# Editing a minibinder against a Rhizobium CheY-like domain

The target was a response regulator CheY-like domain-containing protein from Rhizobium.

Target sequence: MKSLNPVAGKTILIIGESGFLSNEAKRALIRRQASIAGPVVVSSAMERLSEGLEFEAVIIDIRISDQAMLWLNDWLETRRIPFVFAHHQQSQAPPGGFVLSGRSSDIDAVAAALFGPDASYYH

Starting minibinder: NPPLVPRLYVFPLQGKNFKTKEEALEYAEEYAEENAETEEDAEAILEVGEDVVKRLYDLREKR

The predicted pose of the binder on its target:
């Protein structure tokens, strides 16, 4: 069970190329009162992370190098910053068509993964 | 034809601290199953999780 709006007031850093996150996904996060930083490529992300920028969570496109993935994973784990790995792709709508937009339920999954009951990195 | 829908599949590994790749892969299966609406979604989430786990753990073992 999530809190009322776990992403509200949070700044989320997006690491990936500019097309990684669809405009609809960005709007869904903003509608939930999150702020979006980026998208930035890995080299810019490393610089921003080292500068101690104001953000509370990170979404990482898996289309980065193996070494970047390991570096980001270890760096964020050490600092206990919430993060998820993500992949954005096209998929057929399920039969029944009840998913208004997979983006809405996808955004709920992001919120749960970053800030849900299993997110132990509160400080 | 049903429309193509842009989907965002996420895989959280933070704070899990699995000792072995096998344990992390078991987690990836459980996460995908618990967090998917359809079997197609579960397969997609699992692909993300397996990719991440294999890349991270294989690199660590080569160190």
């Amino acid at each position: 069970m999530k809190s009322l709006n776990p992403v509200a007031g949070k700044t989320i850093l997006i690491i990936g190329e500019s097309g990684f996150l669809s405009n609809e996904a960005k709007r869904a996060l903003i509608r939930r009162q999150a702020s979006i930083a980026g998208p930035v490529v890995v080299s810019s992300a490393m610089e921003r992370l080292s500068e101690g920028l104001e953000f509370e969570a990170v979404i990482i496109d898996i289309r980065i190098s193996d070494q970047a993935m390991l570096w980001l994973n270890d760096w964020l784990e050490t600092r206990r910053i919430p993060f998820v790995f993500a992949h954005h792709q096209q998929s057929q709508a399920p039969p029944g068509g009840f998913v208004l937009s997979g983006r809405s339920s996808d955004i709920d999954a992001v919120a749960a993964a970053l800030f849900g009951p299993d997110a132990s990195y509160y400080h | 034809n049903p429309p193509l829908v842009p989907r965002l599949y996420v895989f959280p590994l933070q704070g899990k601290n699995f000792k072995t790749k096998e344990e992390a892969l078991e987690y990836a299966e459980e996460y995908a199953e618990e967090n998917a609406e359809t079997e197609e979604d579960a397969e997609a989430i699992l692909e993300v999780g397996e990719d991440v786990v294999k890349r991270l753990y294989d690199l660590r073992e080569k160190r």

All structures and outcomes here were computational predictions, and none came from an assay.

1. The first candidate combined L4S and V52D, and the predicted effect on affinity was strongly detrimental. In the starting design, L4 on the binder's strand lay against target Q90 and Q92, while V52 on its second helix met target M69 and F85. The candidate could not be placed reliably. Burying a carboxylate against those nonpolar residues was a plausible cost, although neither edit was isolated.

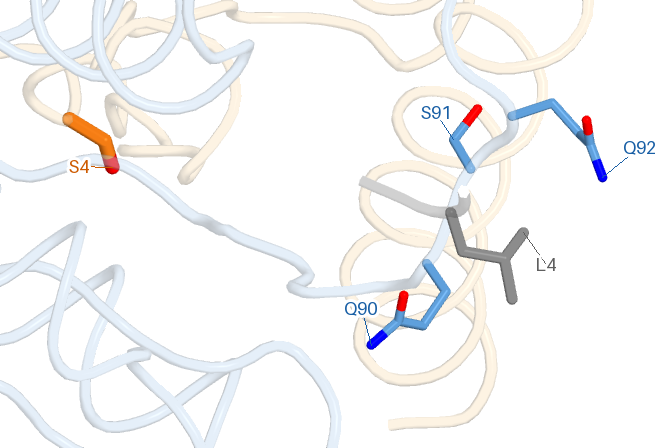
L4S overlaid on the earlier pose near target Q90 and Q92, with the old side chain gray, the new one orange and target residues blue. The close-ups each come from a single predicted structure, whose polar contacts are dashed; only those that persist from model to model count as bonds in the text.

2. In simulations of the complex, the G15Y and V48Y candidate bound far less favorably than the running best. The binder's loop residue G15 had hydrogen-bonded through its backbone to target E77, and helical V48 had rested on target I62 and H87. No dependable pose emerged, perhaps because one or both sites lacked room for tyrosine.

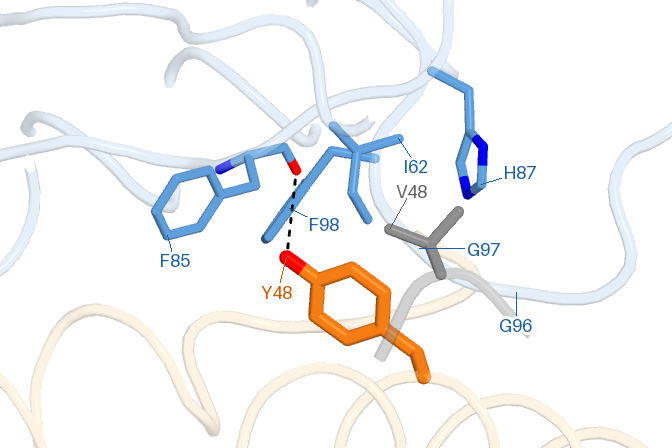
V48Y with target I62, F85 and H87.

3. With L4S, V5K and L56F in place, predicted binding was much weaker than for the running best. On the binder's strand, S4 had no lasting partner, and K5 lost valine's backbone hydrogen bond to target S91. On its second helix, F56 kept leucine's contacts with target L70 and N73 but not M69 or F85. Either region could have been responsible.

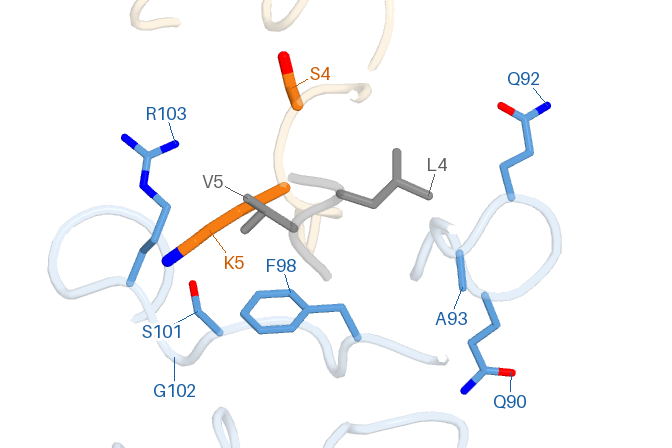
V5K and L4S with target Q90, Q92, A93 and S101.

4. The expected effect of P2V, Y31Q and L56D on affinity was severely detrimental. Binder P2, near the terminus, and Y31, in the first helix, had only grazed the target. The pose was uncertain, but suspicion fell on L56D, which put a charge where leucine had covered hydrophobic target M69, L70 and F85.

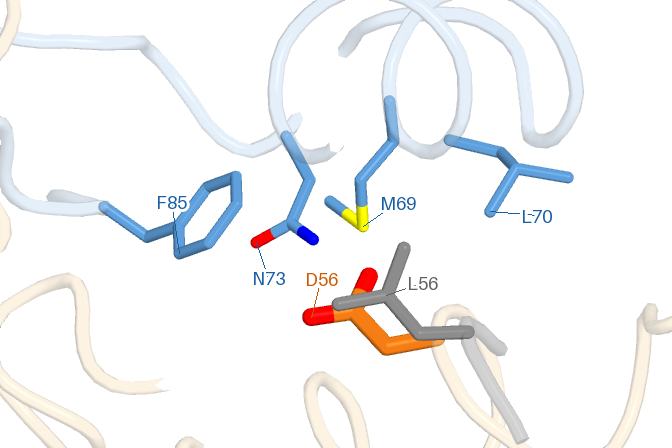
L56D overlaid on the earlier pose beside target M69, L70, N73 and F85.

5. The candidate carrying F11Y, G15A and D51K bound much less favorably in simulation than the running best. Binder F11 had paired its backbone with target F85, G15 had bonded to target E77, and helical D51 had only brushed target I62. Alanine may have restricted a loop suited to flexible glycine, but without a reliable pose the cause remained open.

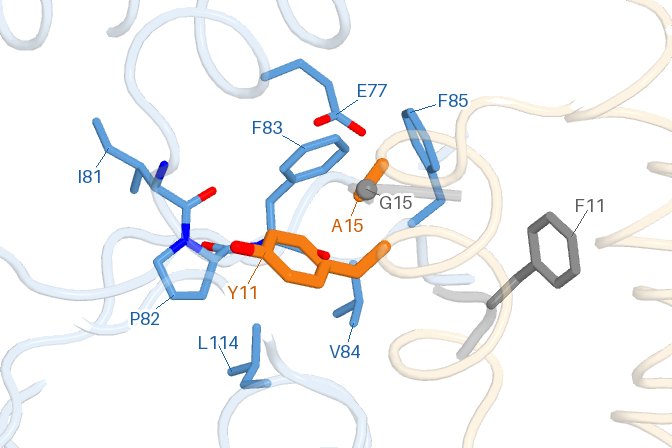
F11Y and G15A overlaid on the earlier pose near target E77, F83 and F85.

6. With L8I, F11V and R60Y, modelled binding was far weaker than for the running best. On the binder's strand, I8 still met target L21 and H88 but no longer packed against D106, and V11 lost the backbone bond to target F85. Helical Y60 stayed on target L70 but, being neutral, gave up the salt bridge to D74. These losses may have acted together.

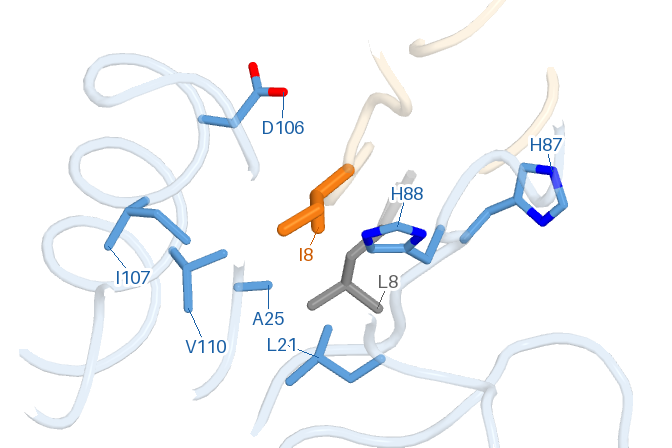
L8I with target L21, H88 and D106.

7. The computed effect of V5Y, L13H and E37W on affinity was strongly detrimental. Binder V5 had bonded to the backbone of target S91 and touched A93, whereas binder loop residues L13 and E37 had scarcely reached the target. The candidate had no trustworthy pose, and these sparse contacts did not explain so large a decline.

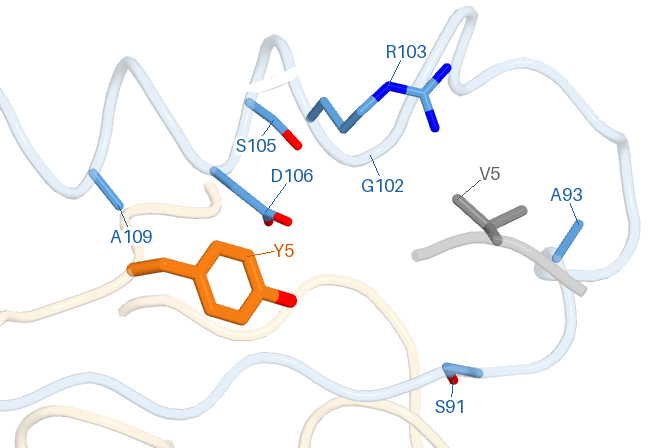
V5Y overlaid on the earlier pose near target S91, A93 and R103.

8. In simulation, the L4Y, R7E and L8R candidate bound far less favorably than the running best. On the binder's strand, R7 had formed a salt bridge with target D106, and L8 had nestled against target L21 and H88. The new pose was unresolved, but glutamate would probably repel that aspartate, and arginine would poorly replace a packed leucine.

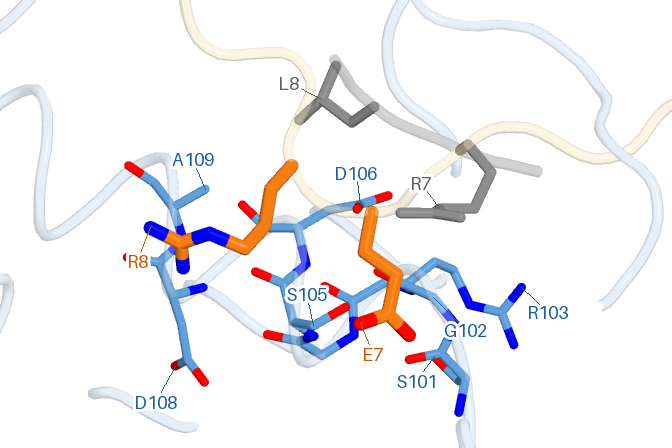
L8R and R7E overlaid on the earlier pose near target R103, D106 and A109.

9. With V5Y, L8R and Y9S in place, binding was predicted to be much weaker than for the running best. The binder shifted, leaving its strand residues Y5 and R8 without stable partners. Its S9 kept the backbone bond to target H87, but its R7 lost the one to target Q89. This again suggested, without isolating it, an anchoring role for binder L8.

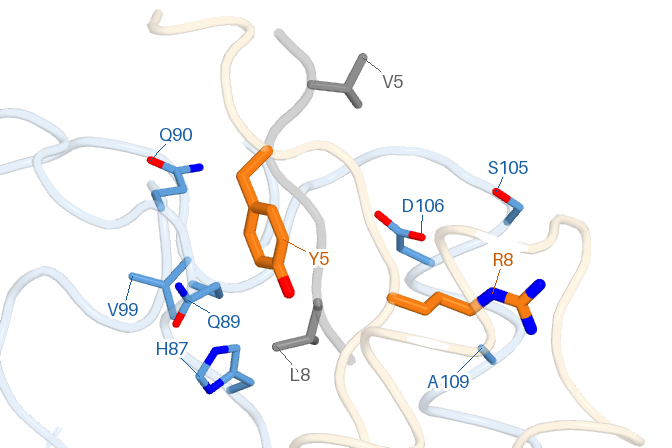
L8R and V5Y near target H87, Q89 and D106, with the old binder overlaid on the new pose.

10. The predicted effect of P12R and L59A on affinity was beneficial. Binder loop residue P12 had simply rested on target A113; arginine instead lay against target V84 and hydrogen-bonded to the backbone of A113 and L114. Its long, positive side chain plausibly suited exposed carbonyls at a helix end. Helical A59 kept target L70 but released D66 and Q67. The binder's N-terminal segment also exchanged backbone bonds with target S91 and A93 for pairing with L100, so the gain had no single evident source. Both edits were carried forward.

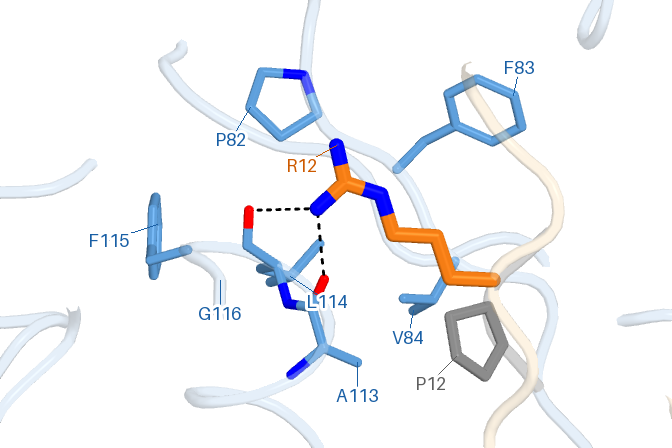
P12R with target V84, A113 and L114.

11. The Q14I, L56F and R63F candidate was modelled to bind far less favorably than the new running best. Binder loop residue Q14 had hydrogen-bonded to the backbone of target I81 and F83, helical L56 had met target M69, L70 and N73, and terminal R63 had formed a salt bridge with target D74. No clear pose was obtained; crowding at position 56 or the lost charge may have contributed.

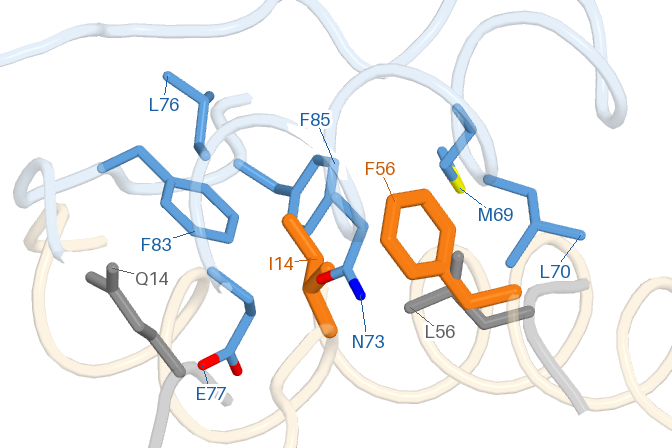
Q14I and L56F overlaid on the earlier pose near target M69, L70, E77 and F83.

12. With Y9A and L56I, expected binding was weaker than for the running best. Binder A9 preserved strand pairing with target H87 but lost tyrosine's packing against Q89, while helical I56 traded target L70 for F85. The salt bridge from binder R7 to target D106 also disappeared, as did the backbone bond from binder L4 to target L100, suggesting costs beyond the edited sites.

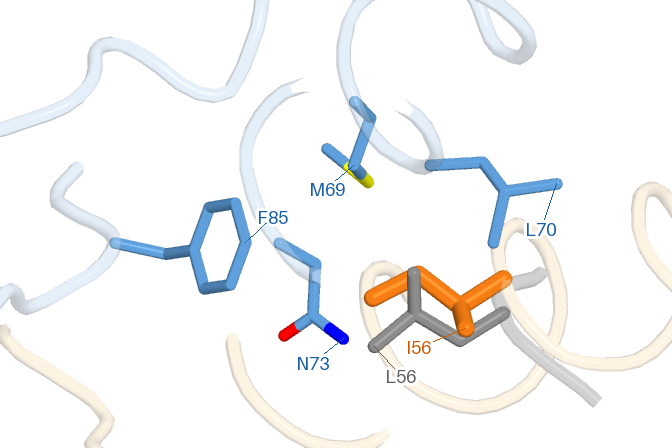
L56I with target M69, L70, N73 and F85.

13. For V10Y, Q14K and R63V, the computed effect on affinity was severely detrimental. Binder strand residue V10 had fitted among target V84, A86 and V110, a nonpolar site probably too tight for tyrosine. The other edits changed the loop beside target F83 and removed a charge facing target D74. With no credible pose, their contributions could not be separated.

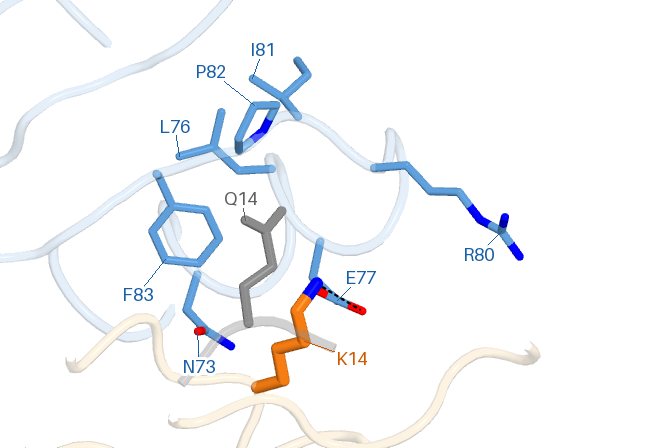
Q14K with target E77, I81, P82 and F83.

14. In the simulated complex, the P6S and V52F candidate bound much less favorably than the running best. Binder S6 hydrogen-bonded to target H88 but lost proline's contact with V99, and binder L4 no longer paired with target L100. Helical F52 added target I62 to M69 and F85, while binder L56 lost target M69. The larger ring may have gained contact at its neighbor's expense.

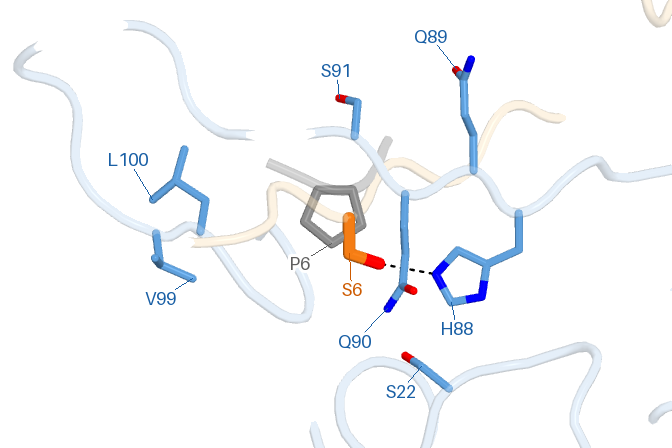
P6S with target H88, Q89 and V99.

15. With P3V, P6L and Q14P in place, predicted binding was stronger than for the running best. On the binder's strand, V3 met target F98 and L100, where proline had lacked a steady partner. Binder L6 left target H88, packed against Q89, Q90 and V99, and paired with the backbone of L100; binder P2 now paired with target F98. Replacing prolines frees backbone amides and may have favored this extended pairing. Loop residue P14 surrendered glutamine's bonds to target I81 and F83, which appeared dispensable here. All three edits were carried forward.

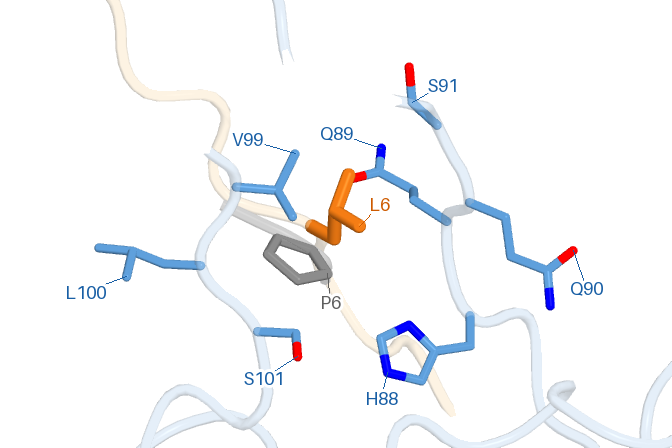
P6L with target Q89, Q90, V99 and L100.

16. The modelled effect of L8H, R12K and G15H on affinity was strongly detrimental. Binder H8 gained target F20 and S22 but lost D106 and V110. In the binder's loop, K12 lacked arginine's bonds to target A113 and L114, although H15 hydrogen-bonded to target E77 and R80. Binder P2 also ceased pairing with target F98. The new polar contacts apparently could not offset these losses.

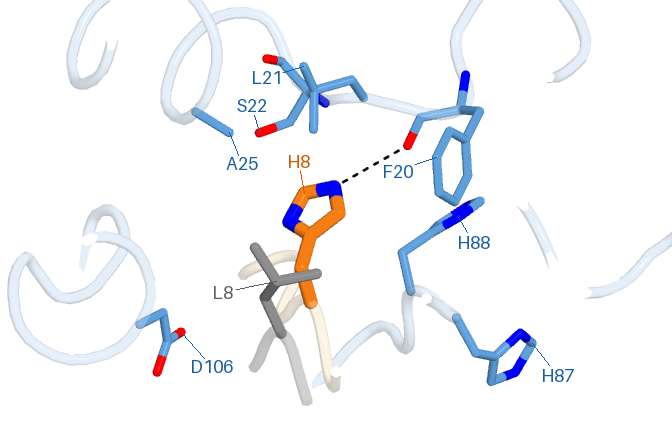
L8H with target F20, L21, S22, H88 and D106.

17. In simulation, the V3F, R55Y and A59F candidate bound far less favorably than the running best. On the binder's second helix, R55 had bonded to the backbone of target I62 and I64 and formed a salt bridge with D66, a network tyrosine was unlikely to reproduce. The phenylalanines added bulk where small residues had met target F98, L100 and L70. The pose was too uncertain to distinguish these explanations.

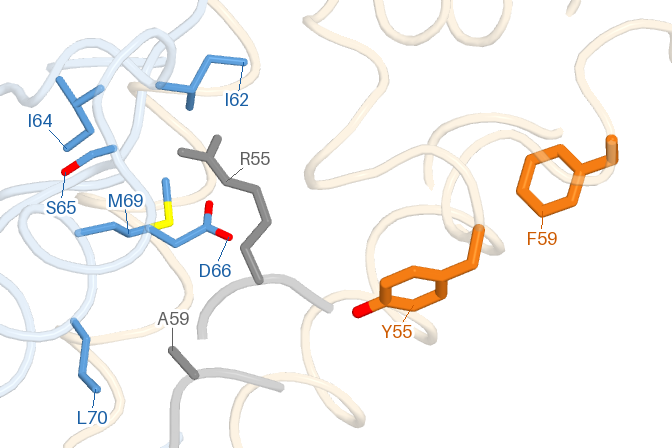
R55Y and A59F overlaid on the earlier pose near target I62, I64, D66 and L70.

The best design overall was candidate 15, which carried P3V, P6L, P12R, Q14P and L59A. It had a confidently modelled interface and was predicted to bind far better than the starting design.

Final sequence: NPVLVLRLYVFRLPGKNFKTKEEALEYAEEYAEENAETEEDAEAILEVGEDVVKRLYDAREKR

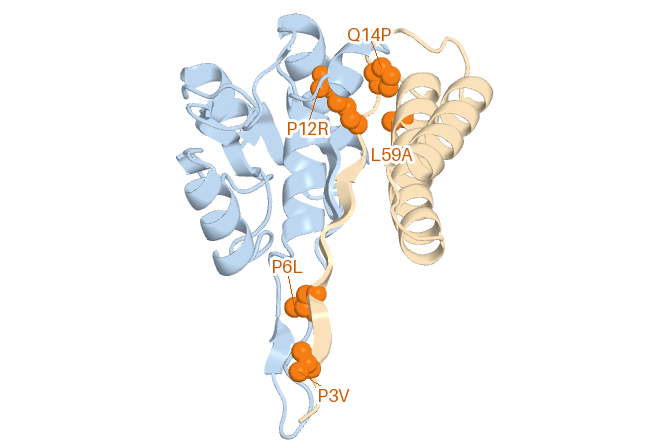
The final complex, with the target pale blue, the binder pale orange and side chains that differ from the start as orange spheres.

The predictions favored a binder strand that paired with two stretches of target backbone: positions 2, 4 and 6 with target F98 and L100, and positions 7, 9 and 11 with target Q89, H87 and F85. Its preferred side chains were aliphatic at 3 and 6, leucine at 8 against target L21 and V110, and valine at 10 against target V84 and A86. On the binder's second helix, V52 and L56 suited the hydrophobic patch of target M69, L70 and F85. Binder arginines supplied polar anchors: R7 to target D106, R55 to target D66, R60 and R63 to target D74, and R12 to the backbone of target A113 and L114.

The predictions disfavored candidates with charge at binder positions 8, 52 or 56, aromatic bulk at 10, 48, 52 or 56, or replacements for G15 or the anchoring arginines. Because every candidate combined edits, each single-position preference remained an inference.